Q: The target is an ArsR/SmtB family transcription factor from Paracoccaceae: MSHQHDTVFRSLSDPTRRAIFERLCLDGAQNVLALTEHAGISQPAVSKHLAVLKQAGLVSGRQEGRQTRYVANVEALAPLVDWTRTMSRFWDAKLDDLDDLLKRMDQ

The starting minibinder is: SEFTEKERQFLSIFKKIREEDPELFEKLKKAPDPPSALMVLLDTYGSGKGDEEIEDDLIEFMSQQ

Predicted complex (target, then binder):
Amino acid sequence: MSHQHDTVFRSLSDPTRRAIFERLCLDGAQNVLALTEHAGISQPAVSKHLAVLKQAGLVSGRQEGRQTRYVANVEALAPLVDWTRTMSRFWDAKLDDLDDLLKRMDQ
Amino acid sequence: SEFTEKERQFLSIFKKIREEDPELFEKLKKAPDPPSALMVLLDTYGSGKGDEEIEDDLIEFMSQQ
């Protein structure tokens, strides 16, 4: 489980892959044909993106007849959410003050 | 010390960004909020333009739970 979180950032760095994940979050479970309708890329390319998302733990697939139905696992976003929460602690200190923050860190 | 080890790791990554990729650092400072800053990082490393060592440090930080 935890080593799959290693790839969440990398998996969502691709904007096409990010859009596929977002559609699953917004529209619920979809098969590859439905996802391809709005992807702007080929169905084999959508399938490759889904495999990367699945390996990262961001989606699950369930066999449904001849099709796999994919569903988003939004809880896998926890590493990115945690990152934004950590950054929020320092955001009011402003990155212009980074030298002061780093000096306090080293003491 | 007023910082946890996780917070020190986080600030050290920004120090590396400031030293190694000042253009990225300026983009991060211009971001209006932390989710926007995260999007800057995702776009930078998704395009392949970012420093690989910094990317590895970010991933390592995010993988610790």

A: Every structure and binding outcome here is a computed prediction, not a measurement.

Q: Binder Leu28, in helix 2, only grazes the target's Trp91 and Leu95. How does L28R compare with the starting design?

A: It probably underperforms it by a wide margin, so Leu28 stays. The variant has no reliable bound pose. Arginine may bring a charge into hydrophobic surroundings or disturb the binder's own packing.

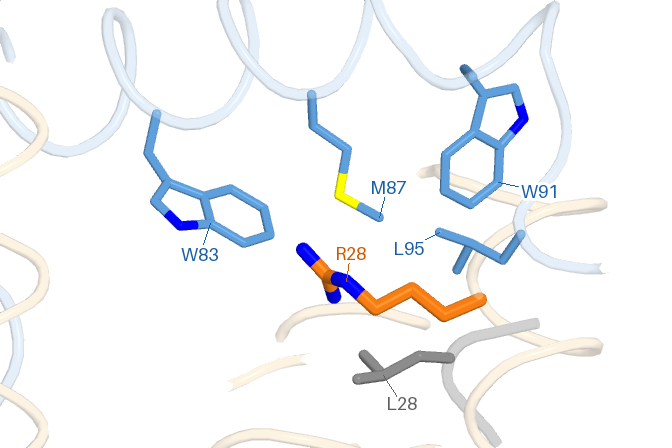
L28R laid onto the earlier design's pose, with the old side chain gray, the new one orange, and target Trp83, Met87, Trp91 and Leu95 blue. Here and below, any dashes link polar atoms that lie close in one sampled model; the description keeps to bonds found in a majority of the models.

Q: Binder Lys15, in helix 1, rests on target Leu102. Is K15R a gain, a loss or neutral for binding?

A: Neutral, by prediction. Arginine keeps that contact and adds a salt bridge to target Asp106, perhaps too exposed to water to be worth much. Lys15 stays.

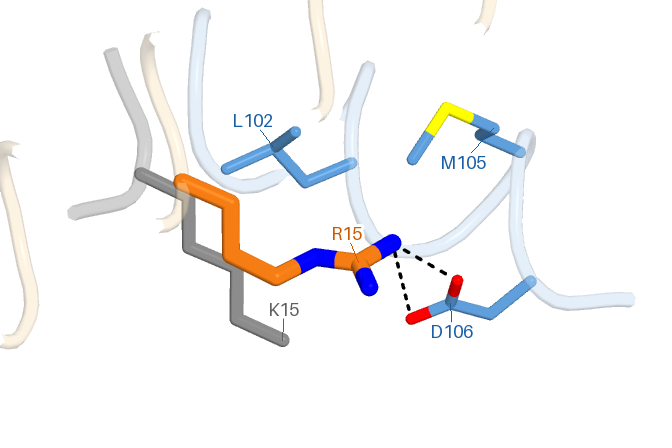
K15R with target Leu102, Met105 and Asp106.

Q: Ala31, in a binder loop, lies against target Trp91. Which direction does binding move with A31L?

A: It is predicted to stay flat, so alanine is kept. Leu31 hydrogen-bonds to Trp91 through its backbone, which needs no larger side chain. Elsewhere, some contacts form and others lapse.

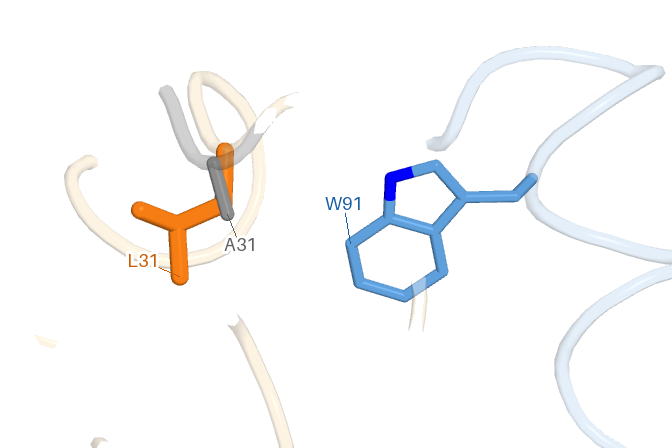
A31L beside target Trp91.

Q: Binder Leu11, in helix 1, packs against target Phe90 and Met105. Could L11S weaken the interaction?

A: Yes, it is predicted to weaken it, and Leu11 stays. Serine still meets Met105 but no longer reaches Phe90. A small polar side chain probably covers this hydrophobic patch less well.

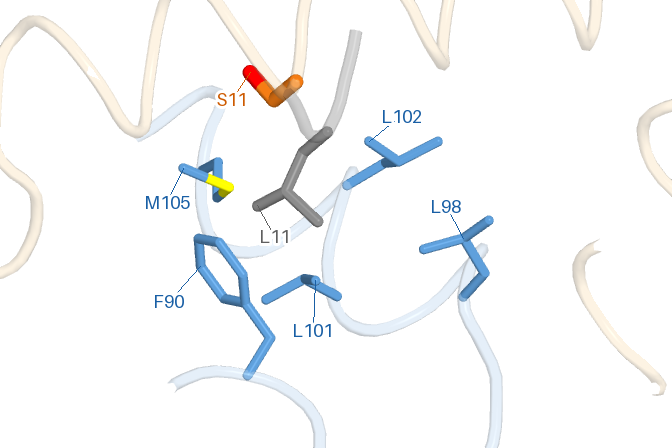
L11S with target Phe90, Leu98, Leu101, Leu102 and Met105.

Q: Binder Glu7, in helix 1, forms a salt bridge with target Arg89 and touches Phe90. How does E7W compare with the best design so far?

A: It probably underperforms, and is set aside. The prediction settles on no dependable pose, so the new contacts are unknown. Tryptophan cannot pair charges with Arg89, and its bulk may also be hard to fit.

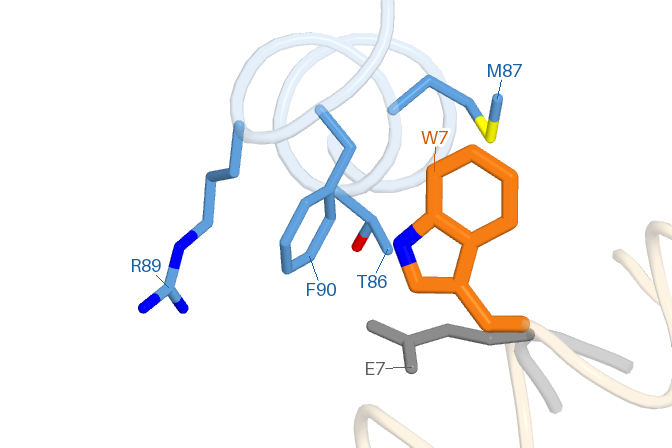
E7W with target Thr86, Met87, Arg89 and Phe90.

Q: Binder Pro34, in helix 3, nestles among target Thr84, Met87, Ser88 and Trp91. Is P34L a gain, a loss or neutral?

A: A large predicted loss, with no trustworthy placement of the binder. Proline's compact ring probably suits this snug site and may help set the start of the helix. It stays.

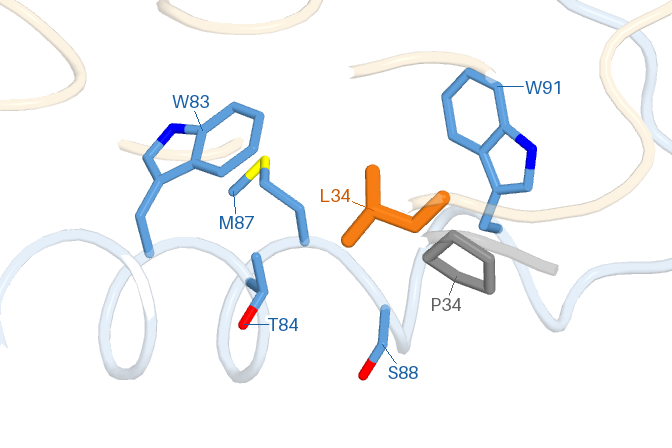
P34L with target Thr84, Met87, Ser88 and Trp91.

Q: Binder Leu42, in helix 3, contacts target Phe9, Leu12 and Ser13. Which way does binding move with L42M?

A: Nowhere much, in the prediction. Methionine keeps those contacts and also reaches target Leu80. A flexible hydrophobic chain of similar size seems to do the same job, so leucine remains.

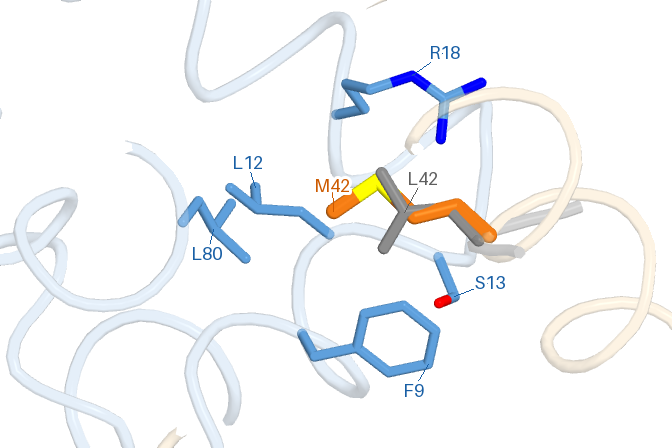
L42M with target Phe9, Leu12, Ser13 and Leu80.

Q: Binder Tyr45, also in helix 3, leans on target Phe9. Could Y45F weaken the interaction?

A: Unlikely; it is predicted to strengthen it, and this becomes the best design so far. Phe45 still meets Phe9, and binder Phe61 picks up target Thr86. Removing the hydroxyl may make the ring easier to bury. The Thr86 contact is a doubtful explanation, since it also appears with the neutral K15R and A31L.

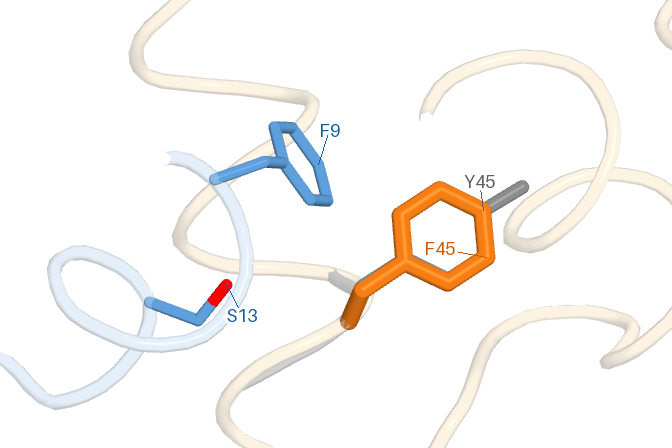
Y45F with target Phe9 and Ser13.

Q: Binder Leu58, in helix 4, just brushes target Phe9 and Trp83. How does adding L58Q compare with Y45F alone?

A: It probably underperforms badly, and is dropped. No convincing pose emerges. Leucine may support the binder's hydrophobic core beside the interface, a role that polar glutamine would fill poorly.

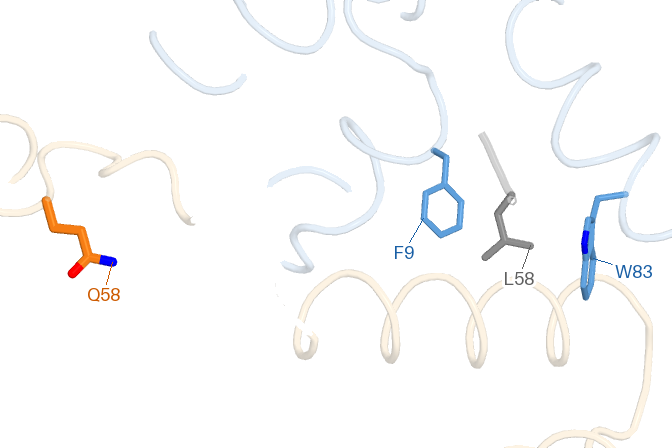
L58Q laid onto the earlier design's pose, with target Phe9 and Trp83.

Q: Binder Leu42 still sits against target Phe9, Leu12 and Ser13. Is L42W a gain, a loss or neutral?

A: A large computed loss, so Leu42 stays. Tryptophan keeps those neighbors, reaches target Arg18 and Leu80, and hydrogen-bonds to the backbone of Phe9. However, binder Phe10 and Phe14 both lose target Trp83, and Phe14 loses Met87 too. Where methionine fits, the big rigid ring may shift the binder at the expense of helix 1.

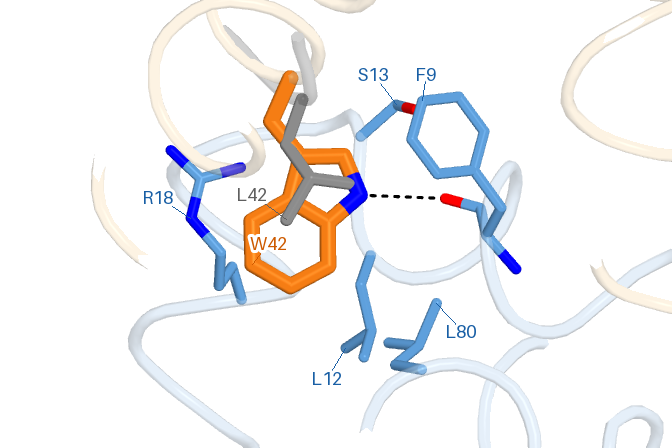
L42W with target Phe9, Leu12, Ser13, Arg18 and Leu80.

Q: Binder Pro34 tucks against the target helix carrying Thr84, Met87 and Trp91. Which direction does binding move with P34Q?

A: Sharply downward, by prediction, and the pose is again uncertain. A polar and a hydrophobic replacement both fare poorly, which suggests that proline's shape or backbone restraint is what matters. Proline is kept.

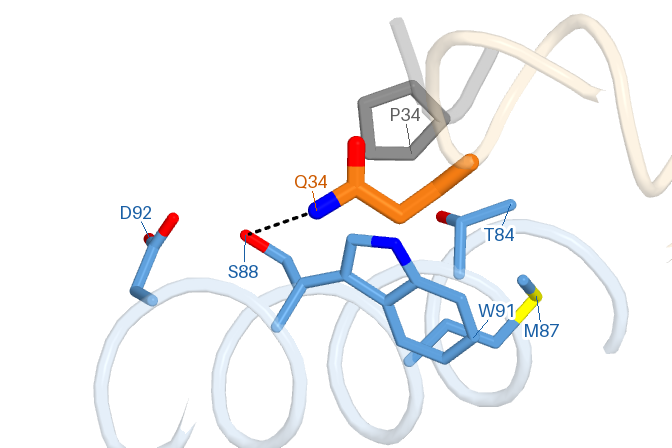
P34Q with target Thr84, Met87, Ser88 and Trp91.

Q: The binder's Arg18, in helix 1, touches target Leu98 and forms a salt bridge with Asp99. Could R18K weaken the interaction?

A: Yes, weaker binding is expected, so arginine stays. Lysine keeps both interactions. Elsewhere, binder Phe61 loses target Thr86, while binder Phe14 and Lys29 gain contacts. These shifts don't clearly explain the decline.

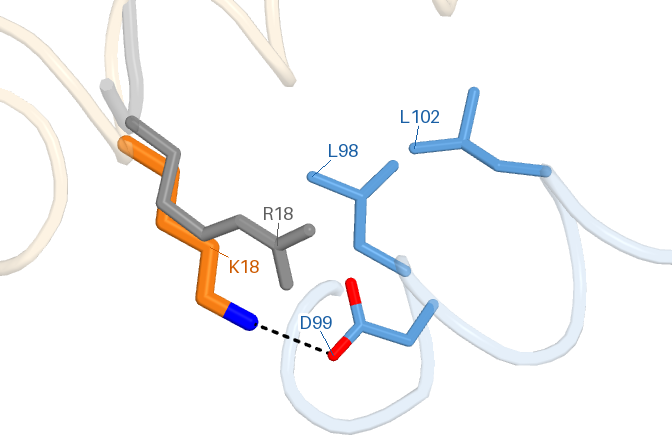
R18K with target Leu98, Asp99 and Leu102.

Q: Binder Arg8, in helix 1, lies on target Met105 and hydrogen-bonds to its backbone. How does R8L compare with the best design so far?

A: It probably matches it, and is not carried forward. Leucine makes no consistent contact with the target, so arginine's interactions near the target's C-terminus seem to contribute little.

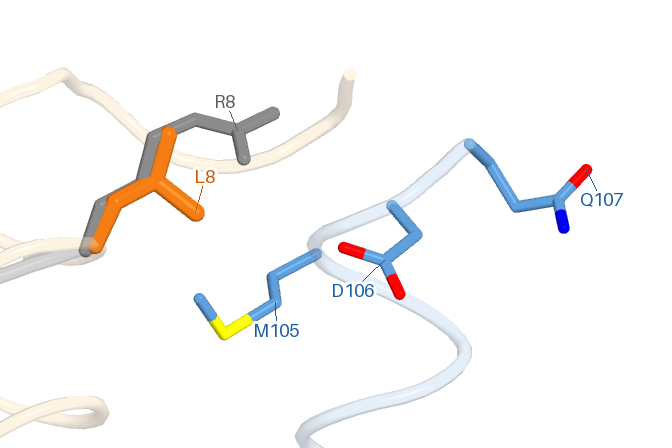
R8L with target Met105, Asp106 and Gln107.

Q: Phe3, in the binder's N-terminal loop, touches target Arg89, Phe90, Arg104 and Met105. Is F3L a gain, a loss or neutral?

A: A predicted gain, and F3L joins Y45F in the best design so far. Leucine keeps only Phe90. Binder Phe25 now reaches target Leu102 and binder Lys29 forms a salt bridge with Asp99, while binder Arg8, Phe14 and Lys15 give up contacts. The smaller side chain may let the binder settle differently, though the contacts leave the cause unclear.

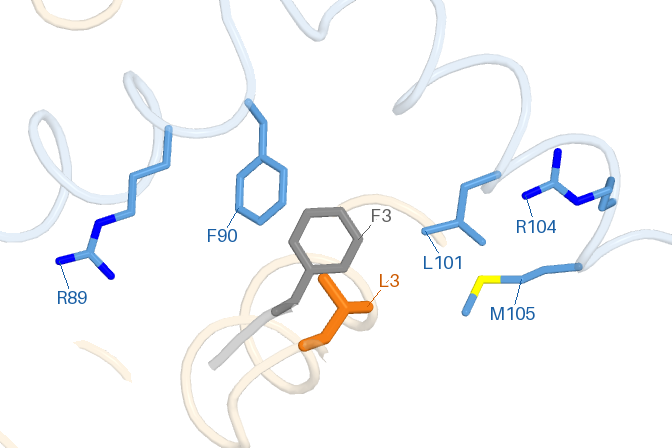
F3L with target Arg89, Phe90, Arg104 and Met105.

Q: Binder Phe10, in helix 1, presses against target Trp83, Thr86, Met87 and Phe90. Which way does binding move with F10M?

A: Upward, in the prediction, so this substitution is kept too. Methionine holds Trp83, Met87 and Phe90 but releases Thr86. Binder Phe14 trades target Trp83 for Leu98, and binder Pro35 gains Thr84. A flexible chain may fit between the target's aromatic rings more comfortably than another ring does.

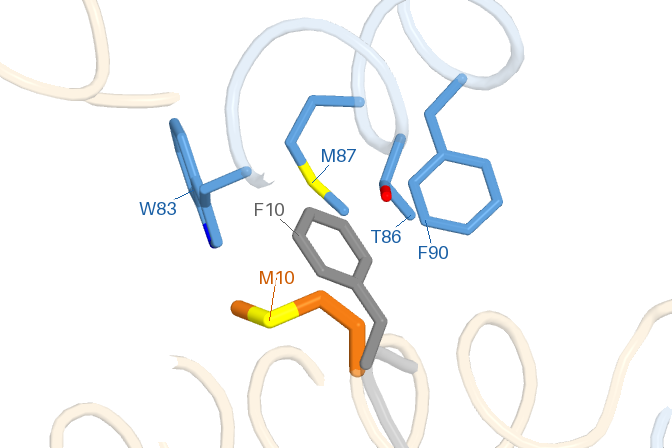
F10M with target Trp83, Thr86, Met87 and Phe90.

Q: In this design, binder Arg18 pairs with target Asp99. Could R18Q weaken the interaction?

A: Unlikely; predicted binding stays similar, and arginine is retained. Glutamine only skims target Asp99 and Leu102, so the salt bridge looks dispensable here. Lysine keeps that bridge yet does worse in an earlier background, so charge alone doesn't explain this position.

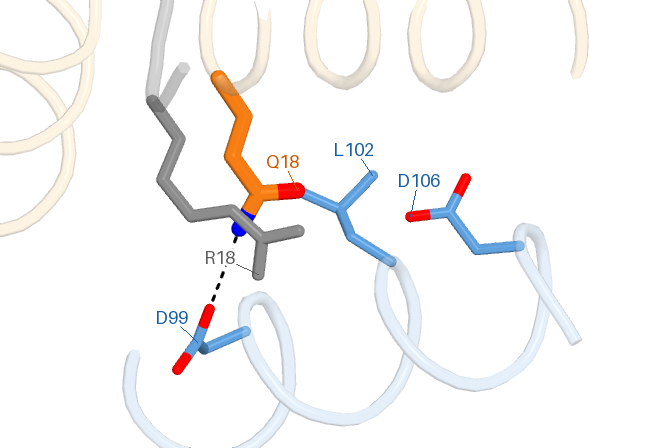
R18Q with target Asp99, Leu102 and Asp106.

Q: Which design is best overall?

A: F3L/F10M/Y45F, which is predicted to do far better than the start and has a confidently modelled interface: SELTEKERQMLSIFKKIREEDPELFEKLKKAPDPPSALMVLLDTFGSGKGDEEIEDDLIEFMSQQ

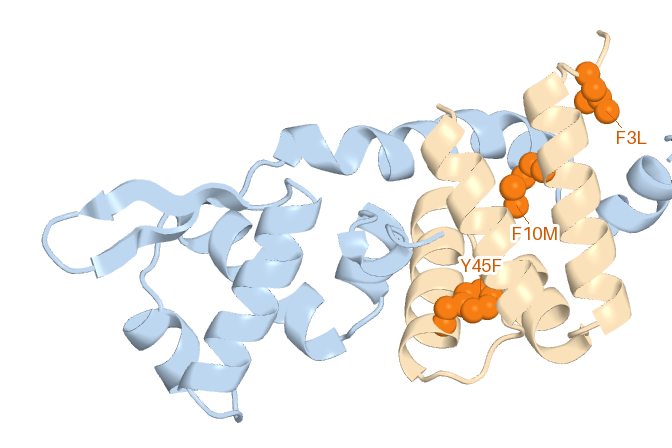
The final complex, with the target pale blue, the binder pale orange and the side chains changed by F3L/F10M/Y45F as orange spheres.

Q: What does this target want from a binder?

A: The predictions favor a broad hydrophobic face with well-fitted side chains. Binder Leu38, Leu41, Leu42, Phe45 and Met62 gather around target Phe9 and its neighbors Leu80 and Trp83. Position 45 prefers phenylalanine to tyrosine, and 42 takes leucine or methionine. Along the target stretch from Trp83 to Trp91, the favored binder residues are flexible methionine at 10, leucine at 3 and 11, and compact proline at 34.

Salt bridges flank this face: binder Glu7 with target Arg89, binder Asp43 with target Arg18, and binder Glu55 and Asp56 with target Arg10. Of these, only Glu7 is varied, and it looks worth keeping. Adding a bridge at binder position 15 or removing one at 18 changes little.

The predictions disfavor tryptophan at binder positions 7 and 42, lysine at 18, replacing Pro34, and polar or charged substitutes for Leu11, Leu28 and Leu58, even though the last two hardly touch the target.